The target is a nuclear transport factor 2 family protein from Hyphomicrobiales, possibly a single domain of it.

Target sequence: MPMFEDQIWRSEERLWLEGPAAYGELLHELCVMVFPAPVGILQGDAIIESLRGVPRWQGVTMTDKLLREPNSDTAMLAYKAEGRRQGSPPYHAYCSSSYVRRGDRWQMTHHQQTPAG

Starting nanobody, numbered sequentially like the target: QVQLVESGGGSVQAGGSLRLSCAASGSTISNYVIGWFRQAPGKEREGVAALNGRSGSTYYANSVKGRFTVSLDNAKNTVYLQMNSLKPEDTALYYCAAMSLVEGYFPYPQGYPYWGQGTQVTVSA

Here is the predicted structure of the unmutated complex.
Amino acid sequence: MPMFEDQIWRSEERLWLEGPAAYGELLHELCVMVFPAPVGILQGDAIIESLRGVPRWQGVTMTDKLLREPNSDTAMLAYKAEGRRQGSPPYHAYCSSSYVRRGDRWQMTHHQQTPAG
Amino acid sequence: QVQLVESGGGSVQAGGSLRLSCAASGSTISNYVIGWFRQAPGKEREGVAALNGRSGSTYYANSVKGRFTVSLDNAKNTVYLQMNSLKPEDTALYYCAAMSLVEGYFPYPQGYPYWGQGTQVTVSA
């Protein structure tokens, strides 16, 4: 049973719930994130800087989870997210992410959200 | 923590104009998307316009395109919503809201953790 799958899904969850320190740990330095308008494409320090002083999601549920391994050093994820925070209705999006293995760690190289309404 | 205060609401006749202000304090707008939302009585809160504080990019709901313009004054840390050619259907309580660049989708209020108290716009026929 590949333990890296649990590590990757846990990393994905942490990136919803945790702040800049988790991003510094879990993102590959070349990571690109793609969000719908008006955010668009984020890369480099803009990703971590956009999180400073901002509350994160208080909960996330990931369903329709799919993980694919084109090779032993690469993983691709797809899932439907429900992000929750107190005082607001839930946010729903279909998401995709990619990770590469660097030693014993997996780091995110790409993330994209498509709102589901 | 960013705090937002709206101003500039009021009453105007159809065809008129108003400019709303969203003054931010406690943080610079460059770290956020600033969204304008409105809520008419008995209706759901809906997204109207948004501005990416880092890139300056702007976005509009179809119902207001060509009539409303959002802009930023960095020196005042303030976002404006210029509303032209107002219609009775634009009558609502208008809010500004702020969200992280990493979390956002206009016109989705769920993505915005910070909200102002609202300013009323009333457009008479």

All structures and binding effects described here are computed predictions, not measurements.

## Variant 1

The binder substitutions are asparagine 52 to leucine and serine 100 to glutamate. Asn52 hydrogen-bonds to the target backbone at Pro38 and Val39, and Ser100 does so at Ser50. The predicted interface is worse than that of the reference, initially the starting nanobody. No reliable pose emerges, though leucine's side chain cannot replace asparagine's hydrogen bonds.

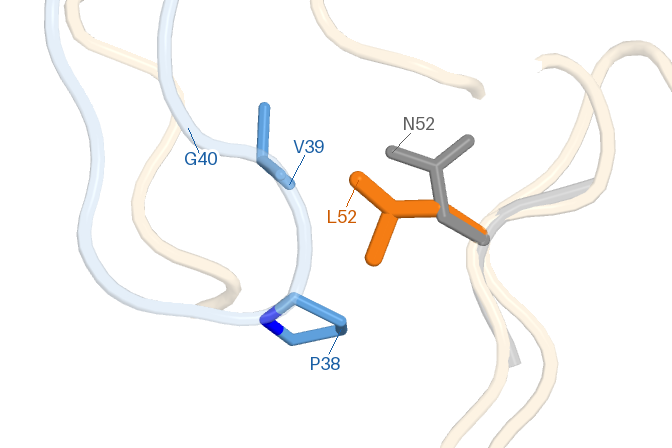
Asparagine 52 to leucine, overlaid on the earlier pose near target Pro38 and Val39, with the old side chain gray, the new orange and target residues blue. Each close-up shows one of several predicted models, with close polar atoms joined by dashes; only those that persist from model to model count as bonds in the text.

## Variant 2

This variant changes tyrosine 59 to leucine and tyrosine 105 to tryptophan. Tyr59 rests against target Ala37, and Tyr105 against target Pro36 and Pro115. Predicted binding roughly parallels the reference, which is retained. The pose is too uncertain to interpret.

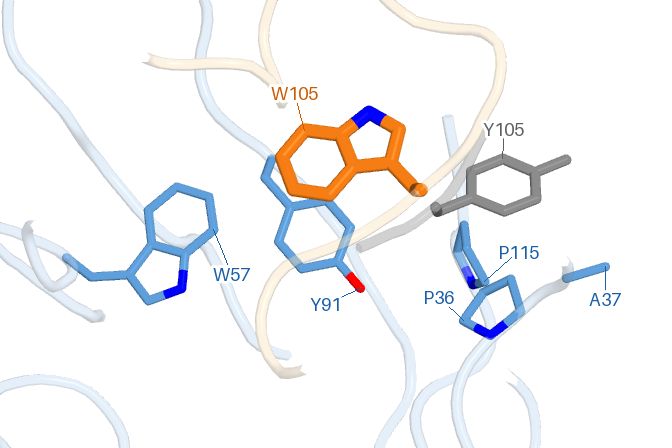
Tyrosine 105 to tryptophan, with target Pro36, Tyr91 and Pro115.

## Variant 3

Four substitutions come together: valine 33 to tyrosine, tyrosine 59 to leucine, serine 100 to leucine and phenylalanine 106 to tyrosine. Val33 and Phe106 touch target Pro38, Tyr59 and Phe106 meet target Ala37, and Ser100 bonds to target Ser50. Relative to the reference, the predicted interaction is weaker. Without a dependable pose, the cause remains open.

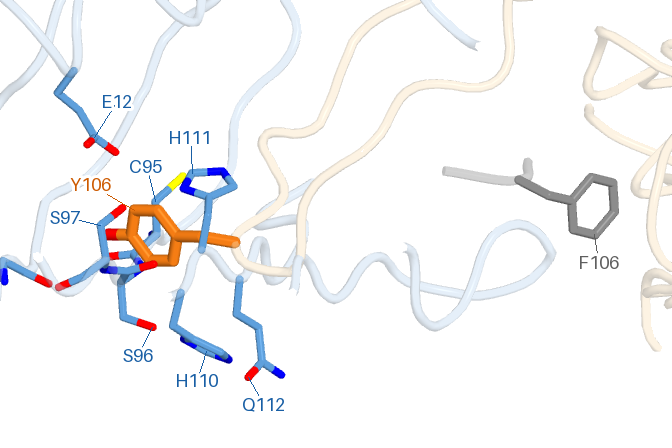
Phenylalanine 106 to tyrosine, overlaid on the earlier pose, with target Cys95, His110 and Gln112.

## Variant 4

The substitutions are tyrosine 59 to arginine and glutamine 110 to glutamate. Tyr59 contacts target Ala37, while Gln110 lies along target Pro89, Pro90 and Tyr91. The pair outperforms the reference in prediction and is carried forward. Both new residues keep the same partners, so contacts do not explain the gain; the added charges may contribute.

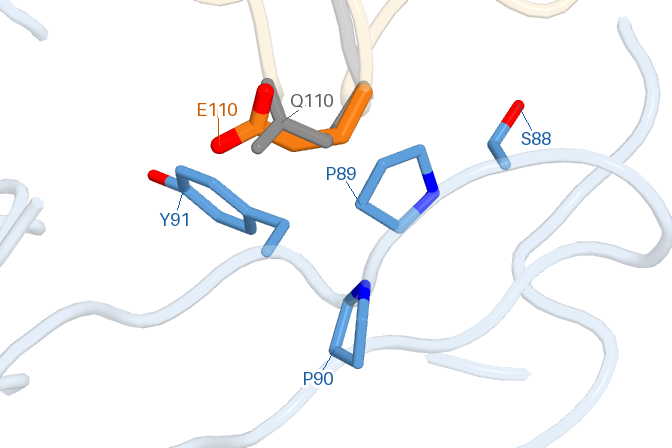
Glutamine 110 to glutamate, with target Pro89, Pro90 and Tyr91.

## Variant 5

This variant changes serine 100 to isoleucine and tyrosine 114 to phenylalanine. Ser100 bonds to the backbone of target Ser50, and Tyr114 leans on target Pro55. The predicted interface is far worse than the reference's. No pose is trustworthy, but a bulkier residue at 100 again accompanies a loss, suggesting limited room.

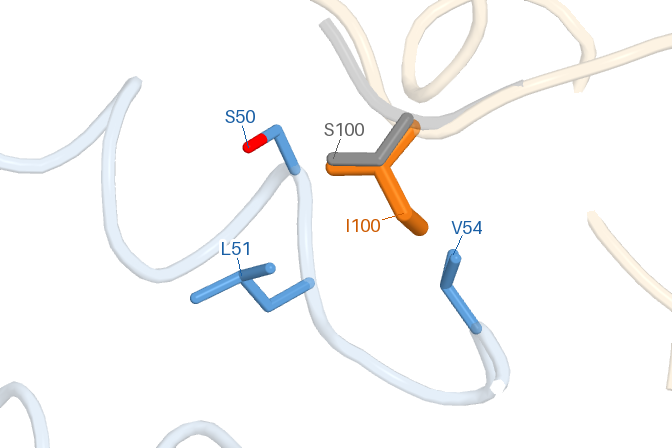
Serine 100 to isoleucine, overlaid on the earlier pose, with target Ser50, Leu51 and Val54.

## Variant 6

The substitutions are asparagine 31 to histidine and proline 113 to glutamate. Asn31 grazes target Glu49, Ser50 and Arg52, while Pro113 sits against target Pro55 and Arg85. Predicted binding falls far below the reference. The pose is unresolved; losing proline's rigidity may unsettle CDR3, the binder's third antigen-binding loop.

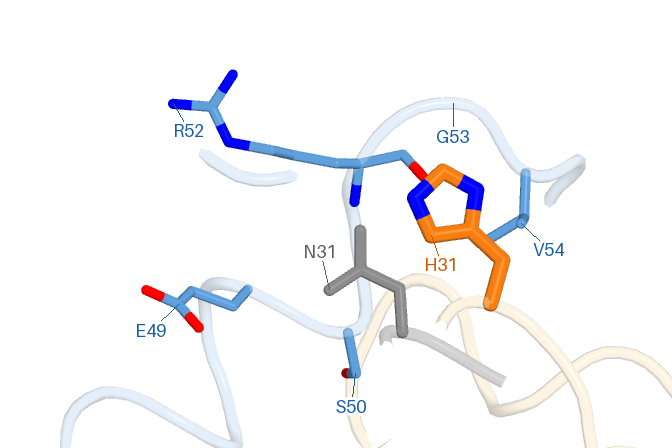
Asparagine 31 to histidine, with target Glu49, Ser50 and Arg52.

## Variant 7

This variant combines tyrosine 32 to methionine, serine 57 to glycine, methionine 99 to glycine and valine 102 to isoleucine. Tyr32 contacts target Val54, Ser57 skims target Pro38, Met99 has no stable partner, and Val102 meets target Phe35 and Leu51. The predicted interaction becomes far stronger, and this variant becomes the reference.

Ile102 additionally reaches target Tyr23, plausibly filling the hydrophobic pocket better. Binder Tyr105 gains target Phe35, Tyr91 and Gln113, while Met32 loosens its contact and Ser100 loses its hydrogen bond. The glycines might let the loops resettle, but no substitution can be credited alone.

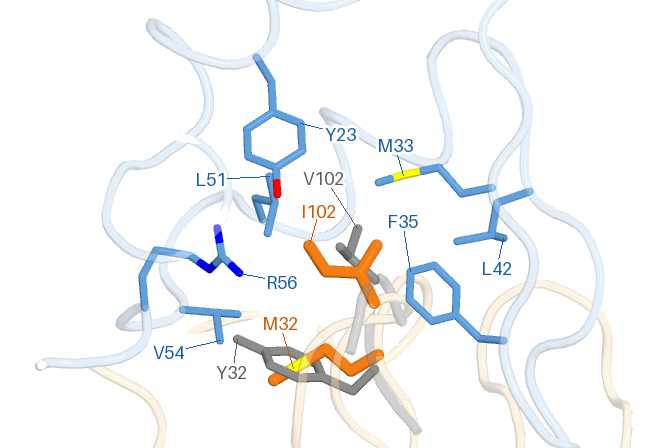
Valine 102 to isoleucine and tyrosine 32 to methionine, with target Tyr23, Phe35, Leu51 and Val54.

## Variant 8

The substitutions are phenylalanine 106 to isoleucine and glycine 111 to valine. Phe106 shares a backbone hydrogen bond with target Ala37, and Gly111 brushes target Trp57 and Arg85. The pair is predicted to underperform the reference. Val111 engages target Trp57, Tyr91 and Arg85, but Ile106 holds no lasting contact and binder Val33 leaves target Pro38. These losses may outweigh the gains.

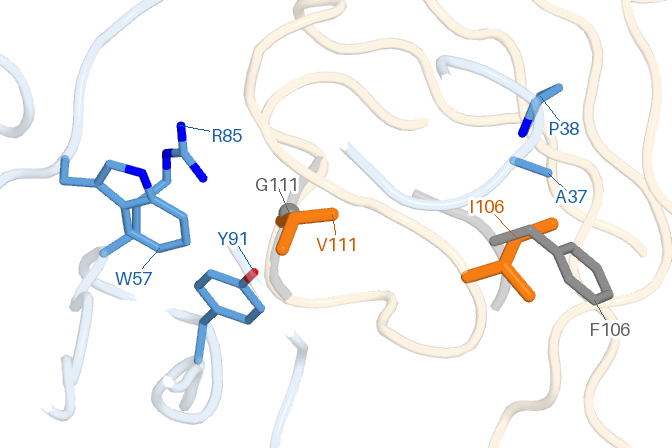
Glycine 111 to valine and phenylalanine 106 to isoleucine, with target Ala37, Trp57 and Tyr91.

## Variant 9

The single substitution is tyrosine 105 to methionine. Tyr105 lies against target Phe35, Pro36 and Tyr91 and hydrogen-bonds to target Gln113. The predicted interface is better than the reference's, and Met105 is adopted. It keeps the three packing partners without the hydrogen bond, while binder Arg59 replaces Phe106 in bonding to target Ala37. A flexible, nonpolar chain apparently suits this patch better than tyrosine.

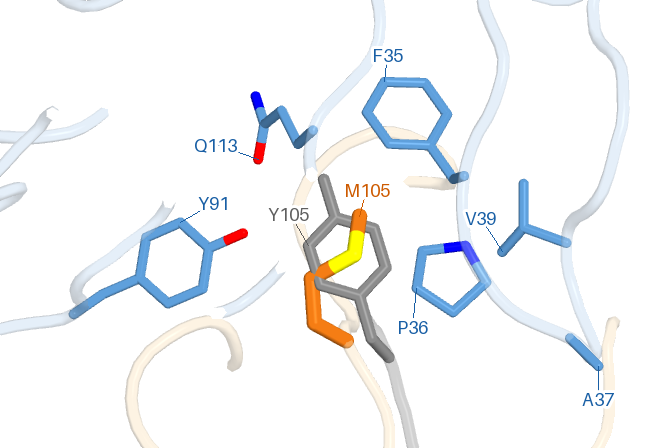
Tyrosine 105 to methionine, with target Phe35, Pro36, Tyr91 and Gln113.

## Variant 10

This variant changes glutamate 103 to phenylalanine. Glu103 forms salt bridges with target Arg56 and Arg85 and hydrogen-bonds to target Trp57. Predicted binding greatly underperforms the reference. Phe103 contacts target Trp16, Arg56, Trp57 and Gln113, but leaves both arginines without their counter-charge, which probably explains the loss.

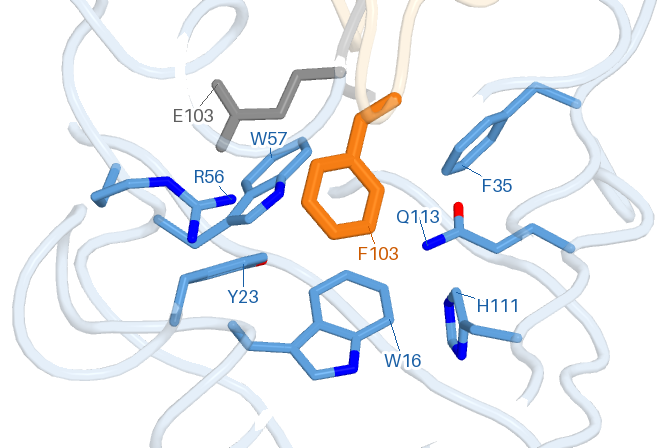
Glutamate 103 to phenylalanine, with target Trp16, Arg56 and Trp57.

## Variant 11

The substitutions are valine 33 to proline and tyrosine 114 to isoleucine. Val33 lightly touches target Val39; Tyr114 covers target Val54 and Pro55 and bonds to the backbone of target Gly53. Together they weaken the predicted interaction. Pro33 settles against Val39 and Ile114 keeps the packing, but the Gly53 bond disappears, as does binder Glu103's bond to target Trp57. Either loss could matter.

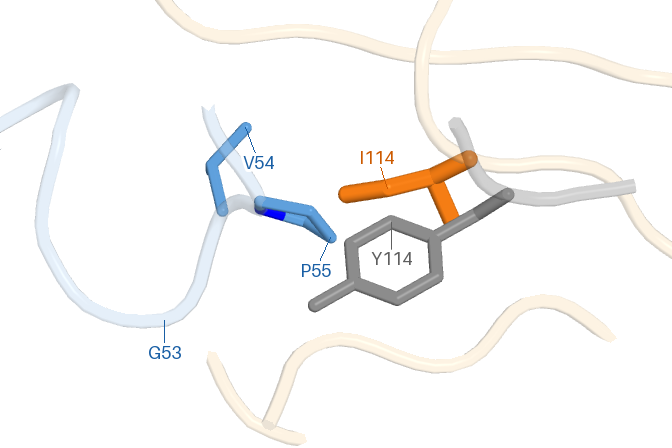
Tyrosine 114 to isoleucine, with target Gly53, Val54 and Pro55.

## Variant 12

This variant changes serine 100 to tryptophan, at a position resting against target Ser50. Its predicted standing is far below the reference. Trp100 contacts target Val54 instead, while binder Arg54 and Leu101 lose target Ala46 and Leu42, respectively. The large ring probably displaces the binder from the target helix, consistent with every other enlargement here.

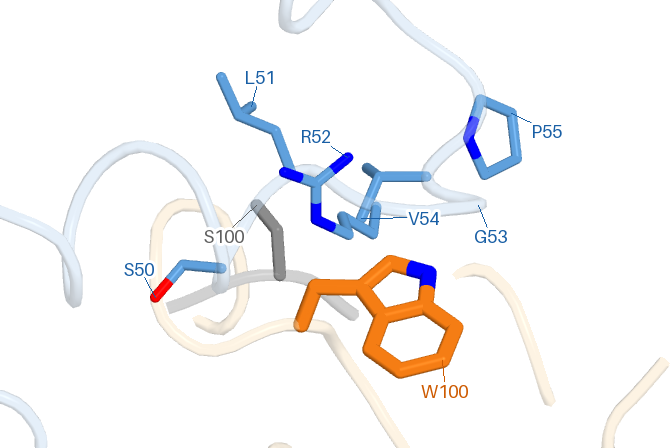
Serine 100 to tryptophan, with target Ser50, Leu51 and Val54.

## Variant 13

The substitutions are leucine 51 to tyrosine, tyrosine 108 to serine, proline 113 to lysine and tyrosine 114 to histidine. Leu51 grazes target Pro38, Tyr108 contacts target Pro115 and Gly117, and Pro113 and Tyr114 share target Pro55. The predicted interface is much worse than the reference's. No credible pose results, though replacing three CDR3 contact residues at once may be responsible.

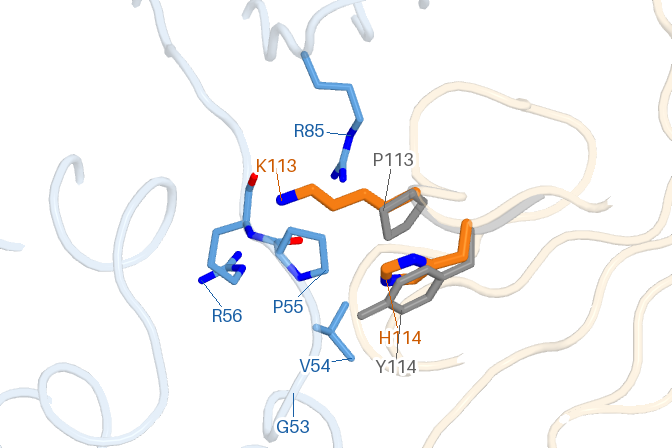
Proline 113 to lysine and tyrosine 114 to histidine, overlaid on the earlier pose, with target Gly53, Pro55 and Arg85.

## Variant 14

This variant combines serine 55 to glutamine, phenylalanine 106 to leucine, glycine 111 to arginine and tyrosine 114 to valine. Ser55 and Phe106 skim target Pro38, Gly111 skims target Trp57 and Arg85, and Tyr114 engages target Gly53, Val54 and Pro55. Predicted binding underperforms the reference. Arg111 bonds to target Tyr91 and Gln113, but Gln55 and Leu106 remain marginal and Val114 retains only Pro55. Shortening residue 114 and placing a positive charge near Arg85 could both be costly.

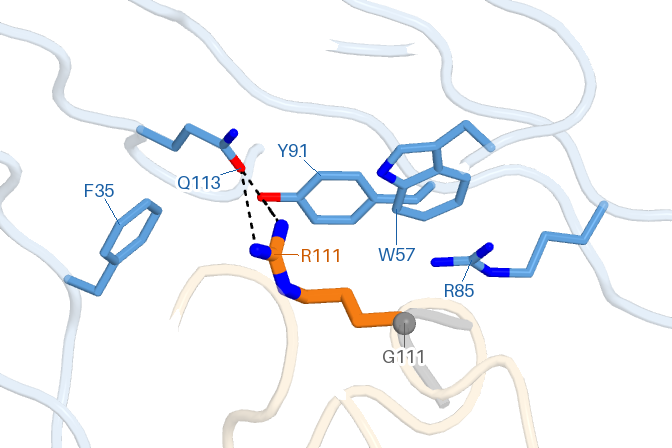
Glycine 111 to arginine, with target Arg85, Tyr91 and Gln113.

## Variant 15

The substitutions are methionine 105 to phenylalanine and phenylalanine 106 to tyrosine. Met105 contacts target Phe35, Pro36 and Tyr91, while Phe106 only brushes target Ala37 and Pro38. The predicted interaction is stronger, making this the reference. Phe105 exchanges Tyr91 for target Val39, Tyr106 restores the backbone bond to Ala37, and binder Val33 regains Pro38. The two rings may jointly seat the binder better on this loop.

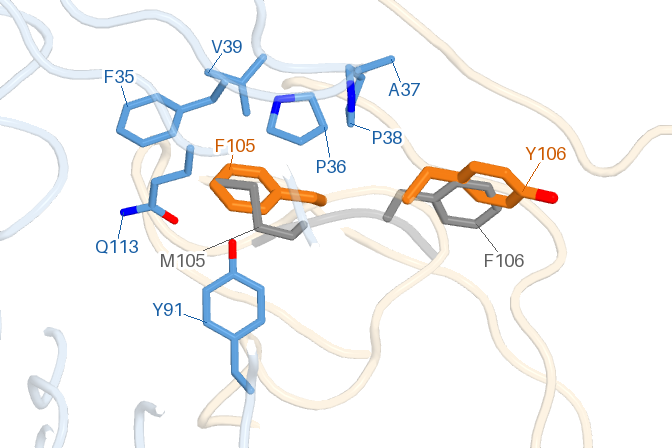
Methionine 105 to phenylalanine and phenylalanine 106 to tyrosine, with target Phe35, Pro36, Ala37 and Val39.

## Variant 16

This variant combines arginine 54 to glycine, phenylalanine 105 to tyrosine, proline 107 to aspartate and glutamate 110 to glutamine. Arg54 touches target Ala46, Phe105 meets target Phe35, Pro36 and Val39, and Pro107 has no consistent partner. Glu110 engages target Arg85 and Pro89 to Tyr91. The set is predicted to rank far below the reference.

Gly54 and Asp107 make no stable contact, Gln110 keeps its partners, and Tyr105 turns back toward target Tyr91 and Gln113. Binder Tyr106 and Gly111 lose their backbone bonds, suggesting a shifted CDR3.

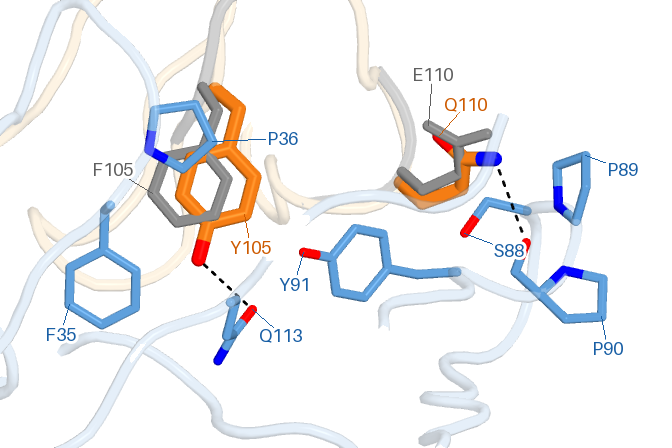
Glutamate 110 to glutamine and phenylalanine 105 to tyrosine, with target Phe35, Pro90, Tyr91 and Gln113.

## Variant 17

The substitutions are alanine 50 to tryptophan and tyrosine 106 to isoleucine. Ala50 touches target Pro38, and Tyr106 bonds to target Ala37 through its backbone. The predicted interface is far worse than the reference's. Trp50 still meets Pro38, but binder Val33 loses it, and Ile106 abandons Ala37 for target Tyr91. Crowding at 50 and the missing ring at 106 are both plausible causes.

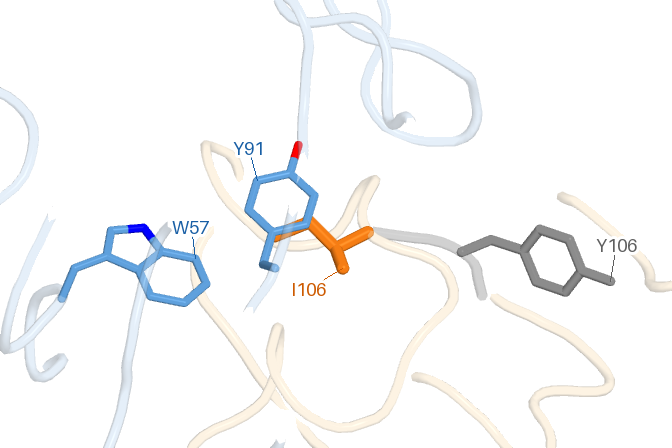
Tyrosine 106 to isoleucine, with the old binder overlaid on the new pose, beside target Trp57 and Tyr91.

## What the predictions favor

Variant 15 is the best design overall, with a confidently modelled interface and far better predicted binding than the start. It carries the substitutions of variants 4, 7 and 15.

Final sequence: QVQLVESGGGSVQAGGSLRLSCAASGSTISNMVIGWFRQAPGKEREGVAALNGRSGGTRYANSVKGRFTVSLDNAKNTVYLQMNSLKPEDTALYYCAAGSLIEGFYPYPEGYPYWGQGTQVTVSA

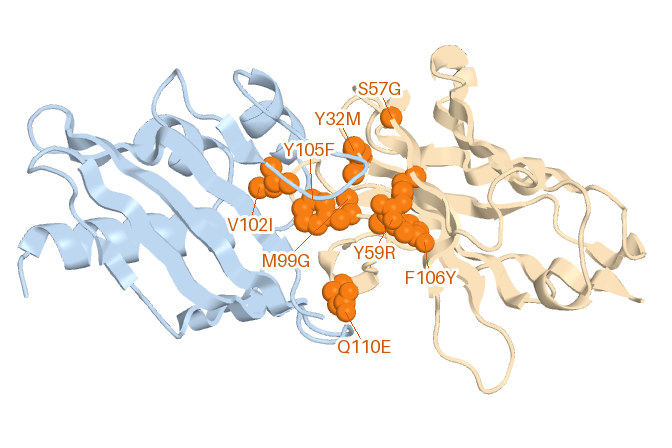
The final complex, with the target pale blue, the binder pale orange and side chains differing from the start as orange spheres.

The predictions favor an interface carried mainly by CDR3. Binder position 103 needs a negative charge facing target Arg56 and Arg85. Isoleucine at 102 suits the pocket of target Tyr23, Phe35 and Leu51, and a nonpolar residue at 105 suits target Phe35 and Pro36. Position 100 should stay small beside the target helix.

Evidence from combined substitutions is less direct. It favors an aromatic residue at 106 and asparagine at 52 along target Ala37 and Pro38, arginine at 59 together with glutamate at 110, and Pro113 and Tyr114 against target Pro55. The changes to avoid are added bulk at 100, loss of the charge at 103 and, more tentatively, aliphatic residues at 106 or 114 and enlargement of Val33, Ala50 or Gly111.